The binder covered a mostly helical surface, where hydrophobic side chains mingle with charged ones, on the small subunit of an archaeal 3-isopropylmalate dehydratase.

Target sequence: MSSKWQDTIEGKVWVFPDNVDTDVITSGKYLNDLNAMLNHILAPLNSEFPKKVQKGDIIVAGENFGCGSSRETAPEILQMKGIAAIIAGSFARIFYRNSISIGLPIFEIKGIKDNFSTGDVAKINLLTAEIENITQNKAFHAEKFPPLLLDILKAGGELKLLYAEVKEKKKALKAAGKL

Starting minibinder, 75 residues: DLLAEAVVEYLEKIFKKYGISLEEFLKRMSSFNDGNRFKNLEEEYKLKRRNGKTDREILKEFVKVVIKLEEDDDD

Predicted structure:
């Protein structure tokens, strides 16, 4: 799984408006039925999304993506459905932190939703934060991830990064004859 | 032991550098990482603090669990 990290992402774009609520992303109606939840993700805003989204697809959205109640599973459900990255004008703070924590790249670019249409192809360089709308031949840049956040993303999440650190420390202690 | 101490020191540096509280960190770890493995870490943190354990002692207990889980994750 972590061996599938690539510096670039290329995928089909799904555009959503401002103020996409976590209740729209993950309906409380289906909290005890994961399959039903995955089949209704974002459906109130685009009924085709749960049916047609593919692994590697990209969300482009307006302001305050992930706002409303603190549904800590919303980024995870999007990732399970195959979303490889999210670009928005802004994110709710908790949604941003939770996305990084599970290894889901997200980027803030003001006004970005007006530069994409659903069905466009986007390309993202995760190291440089360069973003292209290939279909419309437009280019953008976001702020690069700080080193810790990039390490978390490369590892596939905070827990995976901890596993990597445990392995590294264990190897170093063995080499020093302390294990 | 030495491995747990090394991982604790790494995490303490991260917490200090980024202003992260142990309680906040444990809440995140409960929410996203196989809920059965890390259930109720925030509640356990509060109980352990009430019982006189320091943040470092609580973190070390968590790190020992992570070390065991890392051994299982290779499969």
């Amino acid at each position: 799984m972590s061996s599938k990290w690539q510096d670039t992402i290329e995928g089909k774009v799904w555009v959503f408006p401002d103020n996409v609520d976590t209740d729209v992303i993950t309906s409380g109606k289906y909290l005890n039925d994961l399959n039903a939840m995955l089949n209704h993700i974002l459906a109130p805003l685009n009924s085709e999304f749960p049916k047609k989204v593919q692994k590697g697809d990209i969300i482009v959205a307006g302001e305050n993506f992930g706002c409303g109640s603190s549904r800590e599973t919303a980024p995870e459900i999007l990732q399970m459905k195959g979303i490889a990255a999210i670009i928005a004008g802004s994110f709710a703070r908790i949604f941003y932190r939770n996305s990084i924590s599970i290894g889901l790249p997200i980027f803030e670019i003001k006004g970005i939703k007006d530069n994409f249409s659903t069905g466009d192809v986007a390309k993202i360089n995760l190291l440089t934060a360069e973003i292209e709308n290939i279909t419309q031949n437009k280019a953008f840049h976001a702020e690069k991830f700080p080193p810790l956040l990039l390490d978390i993303l490369k590892a596939g999440g905070e827990l995976k990064l901890l596993y990597a650190e445990v392995k590294e420390k264990k190897k170093a202690l063995k080499a020093a004859g302390k294990l | 032991d030495l491995l747990a101490e090394a991982v604790v020191e790494y995490l303490e540096k991260i917490f200090k550098k980024y202003g992260i509280s142990l309680e906040e960190f444990l809440k995140r770890m409960s929410s996203f990482n196989d809920g059965n493995r890390f259930k109720n870490l925030e509640e356990e943190y509060k109980l352990k603090r009430r019982n006189g354990k320091t943040d470092r002692e609580i973190l070390k207990e968590f790190v020992k669990v992570v070390i065991k889980l890392e051994e299982d994750d290779d499969d």

All structures and outcomes here were computed, with each effect judged from a modelled interface rather than measured.

At the start, the binder's first and fourth helices lay against the target helix running through L162, Y163, V166 and K169. Its second helix and the following loop reached toward the target's E72, R97 and E158. Each design was compared with the parent sequence, meaning the best one up to that point. Mutations always refer to the binder.

The first design carried E70I, and its predicted hold on the target was tighter. In the binder's fourth helix, E70 had rested against the target's Y163, V166 and K167 and formed a salt bridge with K170. Isoleucine gave up the bridge but kept the other contacts, while nearby packing shifted. A branched hydrocarbon probably suited the tyrosine ring and valine better than a carboxylate did. E70I joined the parent sequence.

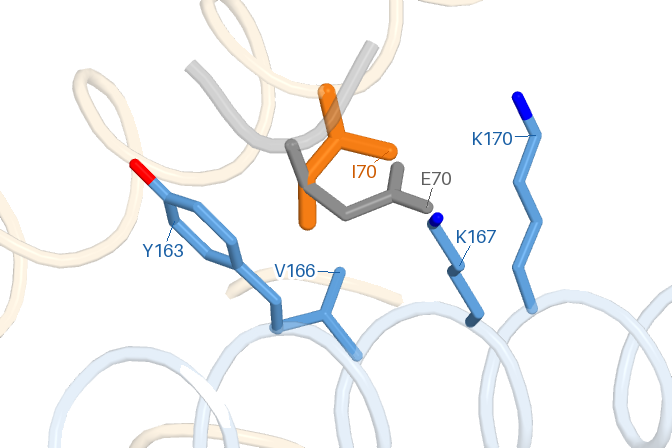
E70I beside the target's Y163, V166, K167 and K170, with the old side chain in gray, the new one in orange and target residues in blue. These views use one predicted model apiece and draw its polar contacts as dashes; the description keeps to bonds found in a majority of the models.

Adding Y10F, in the first helix, was expected to weaken binding. Both rings lay against the target's E165 and K169, and the binder's F32 picked up a contact with target T73, so the contacts offered no clear explanation. The tyrosine hydroxyl may have been useful between those charged neighbours. Y10 stayed.

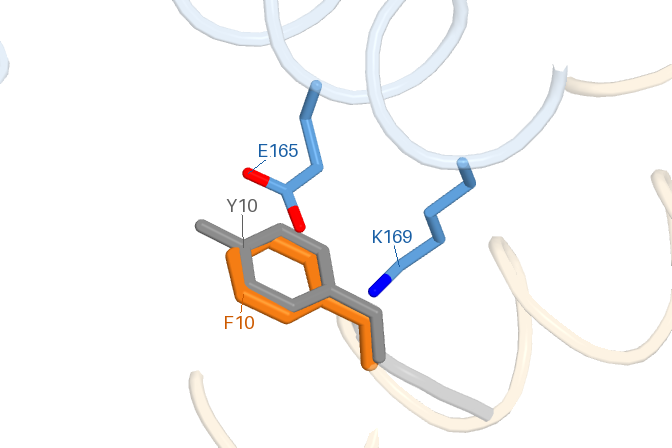
Y10F with the target's E165 and K169.

Predicted affinity after L2P stood level with that of the parent sequence. Leucine had leaned on the target's K178, whereas proline only grazed L173, K178 and L179. Proline is usually tolerated at the start of a helix, and this peripheral contact apparently mattered little. The mutation was not kept.

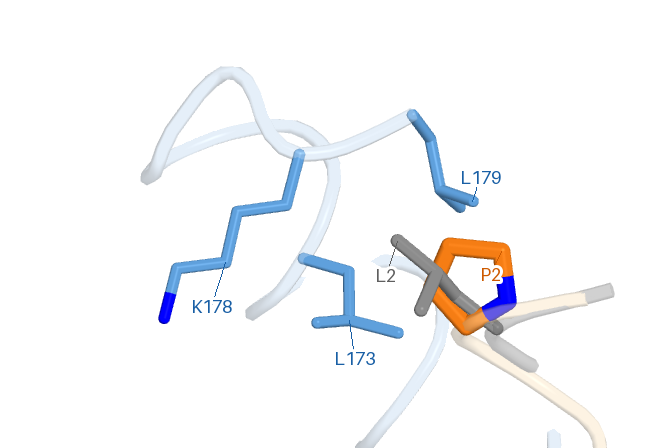
L2P with the target's L173, K178 and L179.

R28Q reduced modelled engagement with the target. From the second helix, arginine had formed a salt bridge with the target's E158, though it also pressed against the like-charged R97. Glutamine replaced these with a hydrogen bond to target S101. The lost bridge seemed to outweigh both the new bond and any relief from repulsion, and R28 remained.

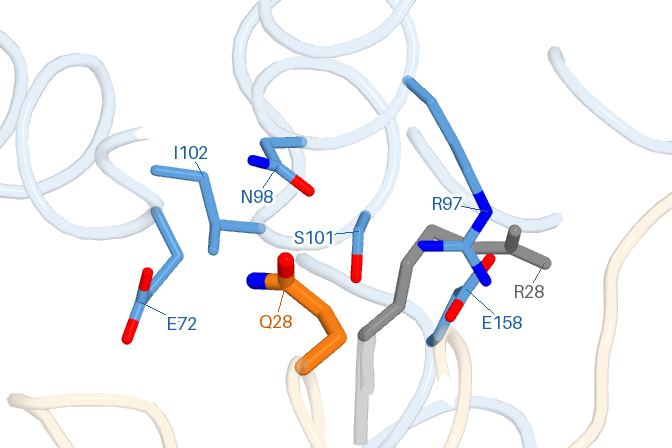
R28Q among the target's E72, R97, S101 and E158.

For F25Y, also in the second helix, the computed change in binding was essentially nil. Phenylalanine had sat against the target's E158, while tyrosine only brushed E158 and L162, and binder R28 drew into closer contact with E158. The added hydroxyl found no evident partner, and the parent sequence was unchanged.

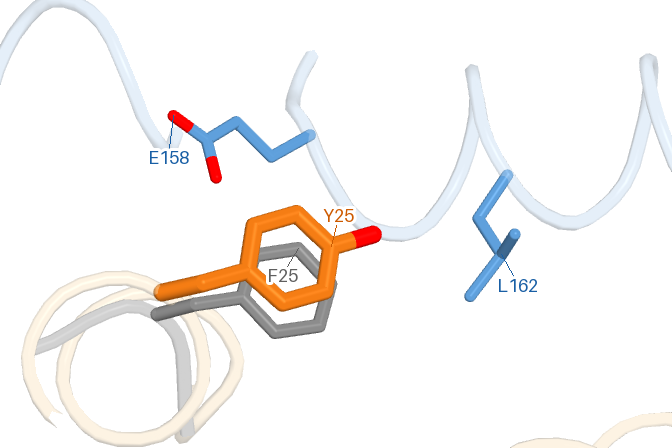
F25Y with the target's E158 and L162.

With R28M, the predicted hold became far looser, and the binder could no longer be placed reliably on the target. Methionine has much of arginine's reach but no charge to pair with the target's E158. Losing that bridge was again a plausible cause, though no trustworthy contacts were available to show why the drop was so large. It was discarded.

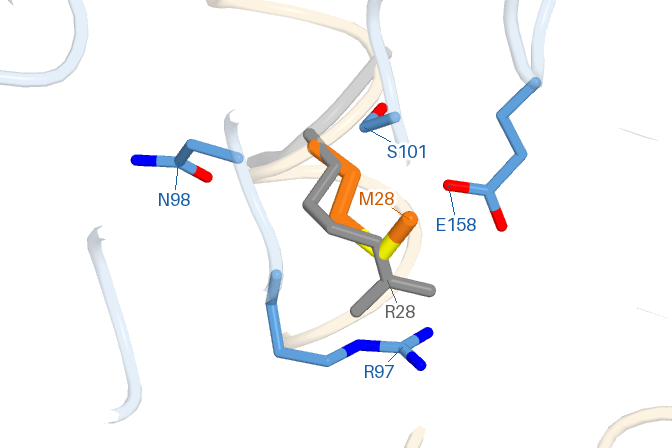
R28M laid onto the earlier design's pose, near the target's R97, N98, S101 and E158.

Introducing F32Q, in the loop after the second helix, was expected to make little difference to binding. Phenylalanine had lain against the target's E76, whereas glutamine met S101 and hydrogen-bonded to it. An aromatic contact was apparently traded for a polar one of similar worth, so the parent sequence kept F32.

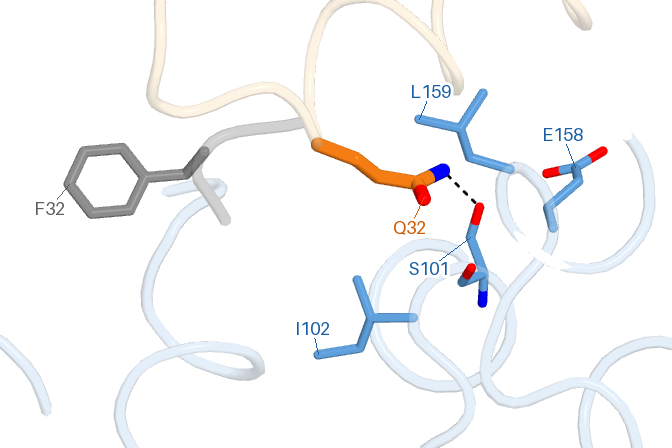
F32Q with the old binder laid onto the new pose, near the target's S101, I102, E158 and L159.

Computed affinity after L3D fell far below that of the parent sequence, and no dependable bound arrangement emerged. Near the start of the first helix, L3 had nestled against the target's K169, K170 and L173. The lysines might seem to invite an acid, but their long hydrocarbon stems, together with L173, probably made a site for a greasy side chain. Leucine stayed.

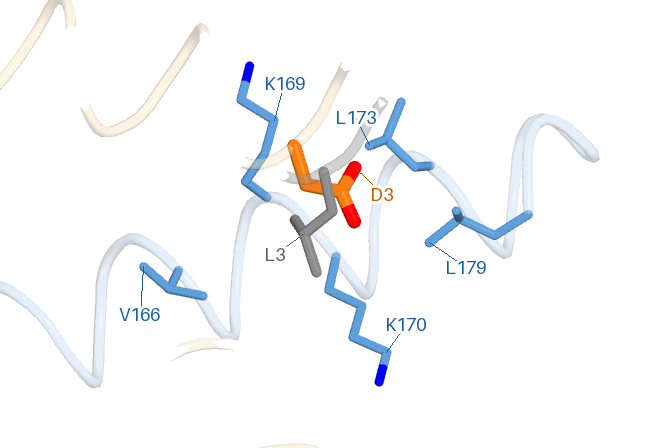
L3D with the target's V166, K169, K170 and L173.

Y10N lowered predicted engagement. Asparagine hydrogen-bonded to the target's E165 and still touched K169, which binder V7 now reached too, but it offered much less surface than tyrosine. Taken with Y10F, this suggested that the position benefited from a large ring and a polar tip together. Y10 was retained.

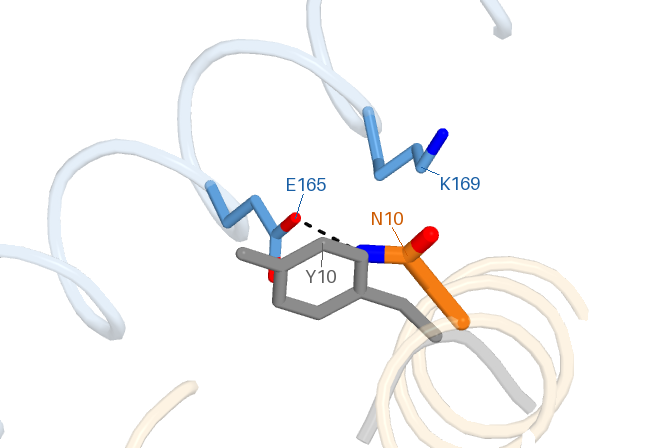
Y10N with the target's E165 and K169.

R37P brought no appreciable change in modelled binding. This loop arginine had hydrogen-bonded to the target's Y163, which proline merely skimmed. Either the bond was worth little or a stiffer loop compensated for it. The mutation was not carried forward.

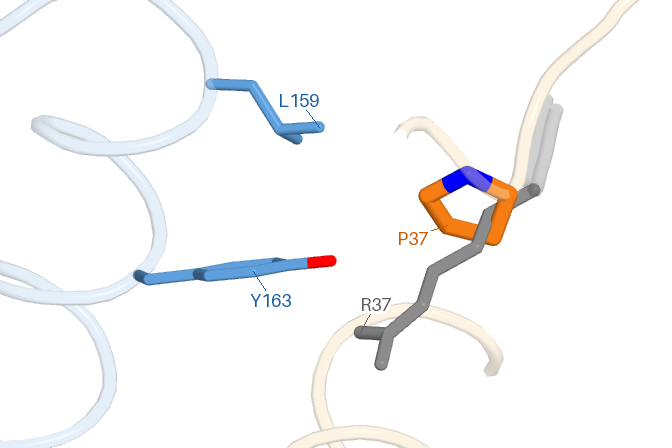
R37P with the target's L159 and Y163.

The design with R28N had a looser predicted hold. Short, neutral asparagine made only glancing contact with the target's S101 and E158, and the salt bridge was gone. Glutamine, methionine and asparagine had all removed the positive charge and all fared worse, pointing to the pairing with E158 as arginine's likely contribution. R28 stayed.

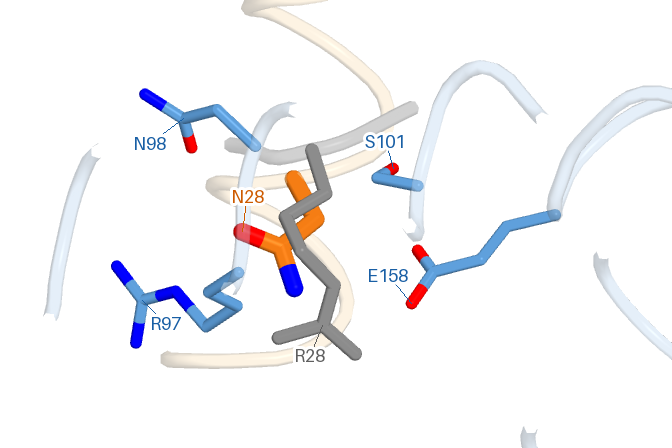
R28N with the target's R97, N98, S101 and E158.

Adding I20S and F32Q together was expected to tighten binding. In the loop after the first helix, position 20 only grazed the target's R97, whether as isoleucine or serine. Q32 this time just brushed target E76, where phenylalanine had made fuller contact, and binder E24 gained a salt bridge with target R93. Since F32Q alone had been neutral, the gain seemed to need I20S, either by itself or in combination, perhaps through a repositioning of the second helix. Both mutations entered the parent sequence.

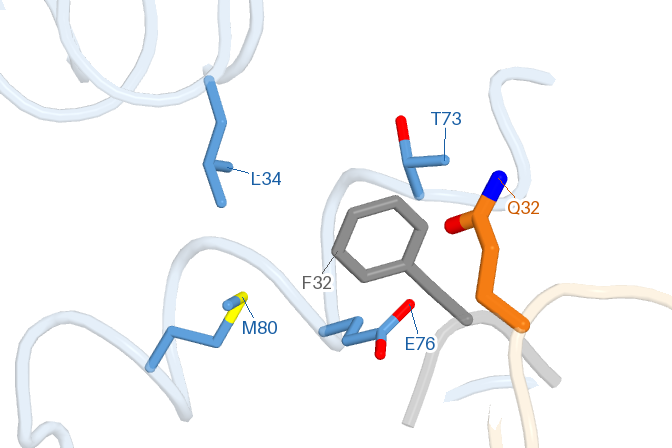
F32Q, from the design that also carried I20S, with the target's T73, E76 and M80.

Predicted affinity after Y18M rose above that of this new parent sequence. At the end of the first helix, tyrosine had rested on the target's L148, whereas methionine settled against R97, I100 and L149. Binder Y10 now reached target L148 and L161, and binder A6 met K169, although E24 lost its bridge to target R93 and R28 eased away from R97. The flexible, nonpolar chain probably fitted this largely hydrophobic patch better than a rigid ring, letting the helix reseat. Y18M was kept.

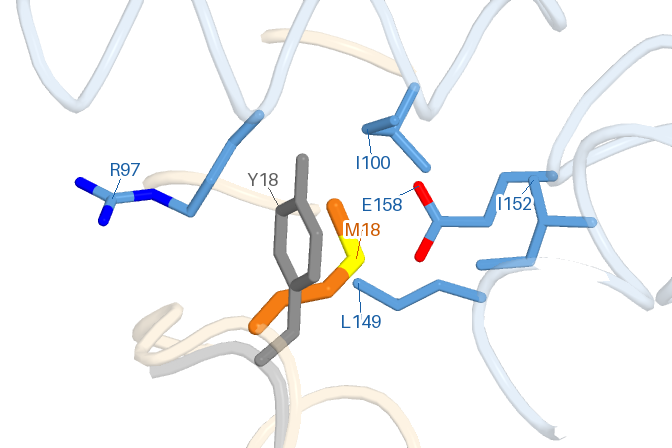
Y18M with the old binder laid onto the new pose, among the target's R97, I100, L149 and I152.

S31K left modelled engagement comparable to that of the parent sequence. At the end of the second helix, serine had been in faint contact with the target's E72, T73 and E76. Lysine lay against E72 without forming a salt bridge, and the backbone of binder G19 gained a hydrogen bond to target R97. Simply placing a positive charge near these acids seemed insufficient, and S31 remained.

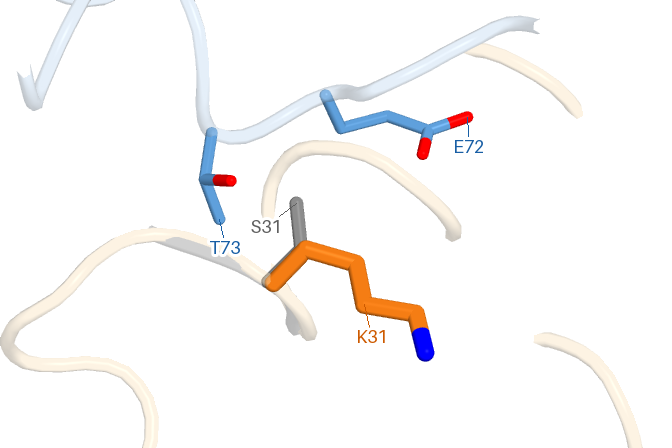
S31K with the target's E72 and T73.

For the loop pair N33S and D34E, the computed change in binding was negligible. Serine preserved the backbone hydrogen bond to the target's E76 and added another bond to it, but lost asparagine's contact with M80. The longer glutamate formed a salt bridge with target K160, which aspartate had scarcely reached. Gains and losses may have cancelled, but the two mutations were not tested separately. Neither was kept.

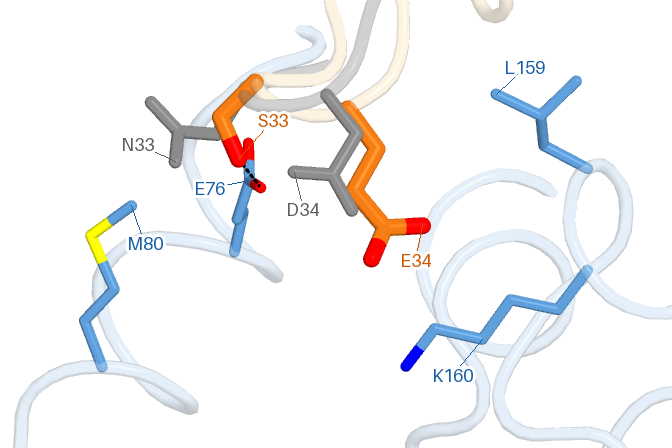
N33S and D34E with the target's E76, M80, L159 and K160.

With L69S, in the fourth helix, the predicted hold was neither tighter nor looser. Both leucine and serine lay at the very fringe of the target's Y163, so shrinking the side chain presumably sacrificed little. The parent sequence kept L69.

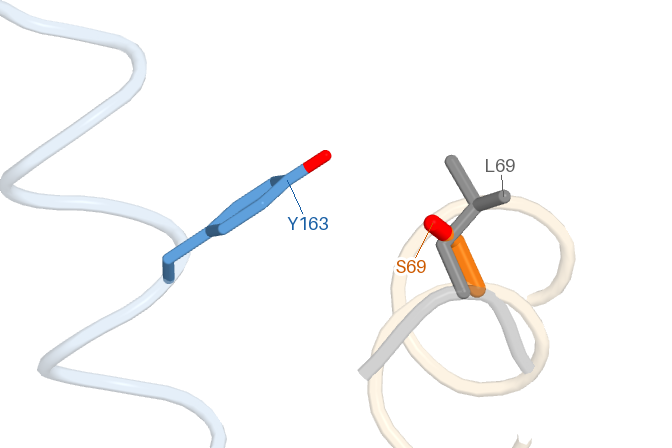
L69S with the target's Y163.

Adding K17F, late in the first helix, was expected to weaken binding. Lysine had lain along the target's P146 and L149, and phenylalanine kept both and added L148. Elsewhere, the G19 backbone bonded to target R97 and binder R28 moved away from that like charge, but binder M29 lost contact with target E158. These changes did not clearly explain the result, though the bulky ring may have nudged the binder out of a better fit. K17 stayed.

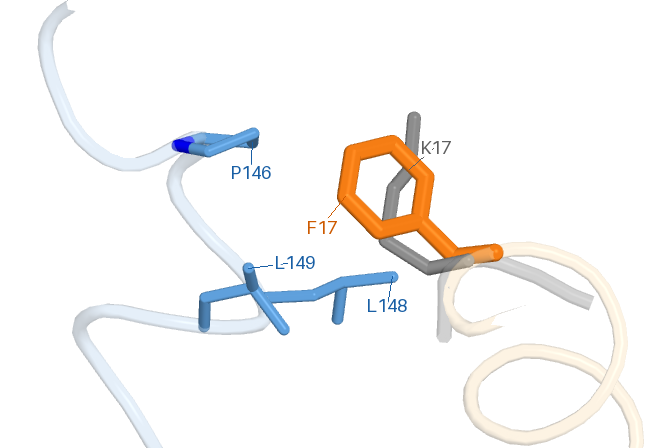
K17F with the target's P146, L148 and L149.

The best design overall therefore carried Y18M, I20S, F32Q and E70I. It was predicted to bind far better than the start, with a confidently modelled interface.

Final sequence: DLLAEAVVEYLEKIFKKMGSSLEEFLKRMSSQNDGNRFKNLEEEYKLKRRNGKTDREILKEFVKVVIKLIEDDDD

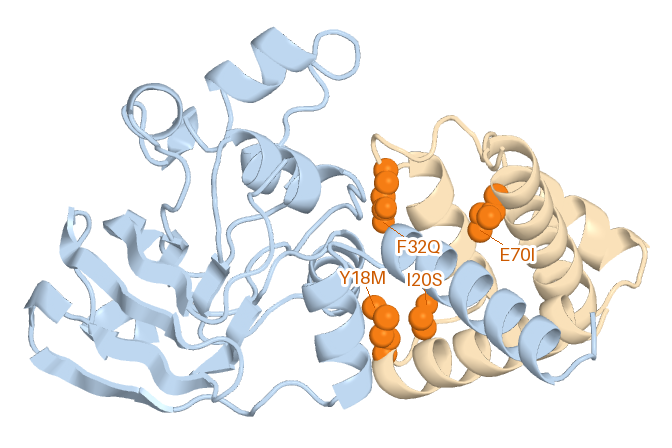
The final complex, with the target in pale blue, the binder in pale orange and side chains that differ from the start as orange spheres.

For this target, the predictions favored hydrophobic coverage of the helix from L159 to L173. That meant leucine at binder position 3 against the target's K169, K170 and L173, and isoleucine at 70 against Y163, V166 and K167. Binder V7, L11, M29, F38, F62, V66 and I67 filled out that face, although they were never varied. Position 18 did better with flexible methionine against target R97, I100 and L149, and position 10 preferred tyrosine, which finally spanned target L148, L161, E165 and K169.

Among polar contacts, the predictions most clearly favored arginine at 28, paired with the target's E158 despite the nearby R97. Serine at 20 and glutamine at 32 helped as a pair, with Q32 ending up hydrogen-bonded to target S101. In the final model, binder E24, K27 and E71 also formed salt bridges with target R97, E72 and K170, respectively, though these went untested.

The changes to avoid, by the same predictions, were an acid at 3, a neutral residue at 28, loss of either the ring or the hydroxyl at 10, and phenylalanine at 17. Positions 2, 25, 31, 33, 34, 37 and 69 tolerated the substitutions tried, but extra polar contacts around that rim brought no predicted gain.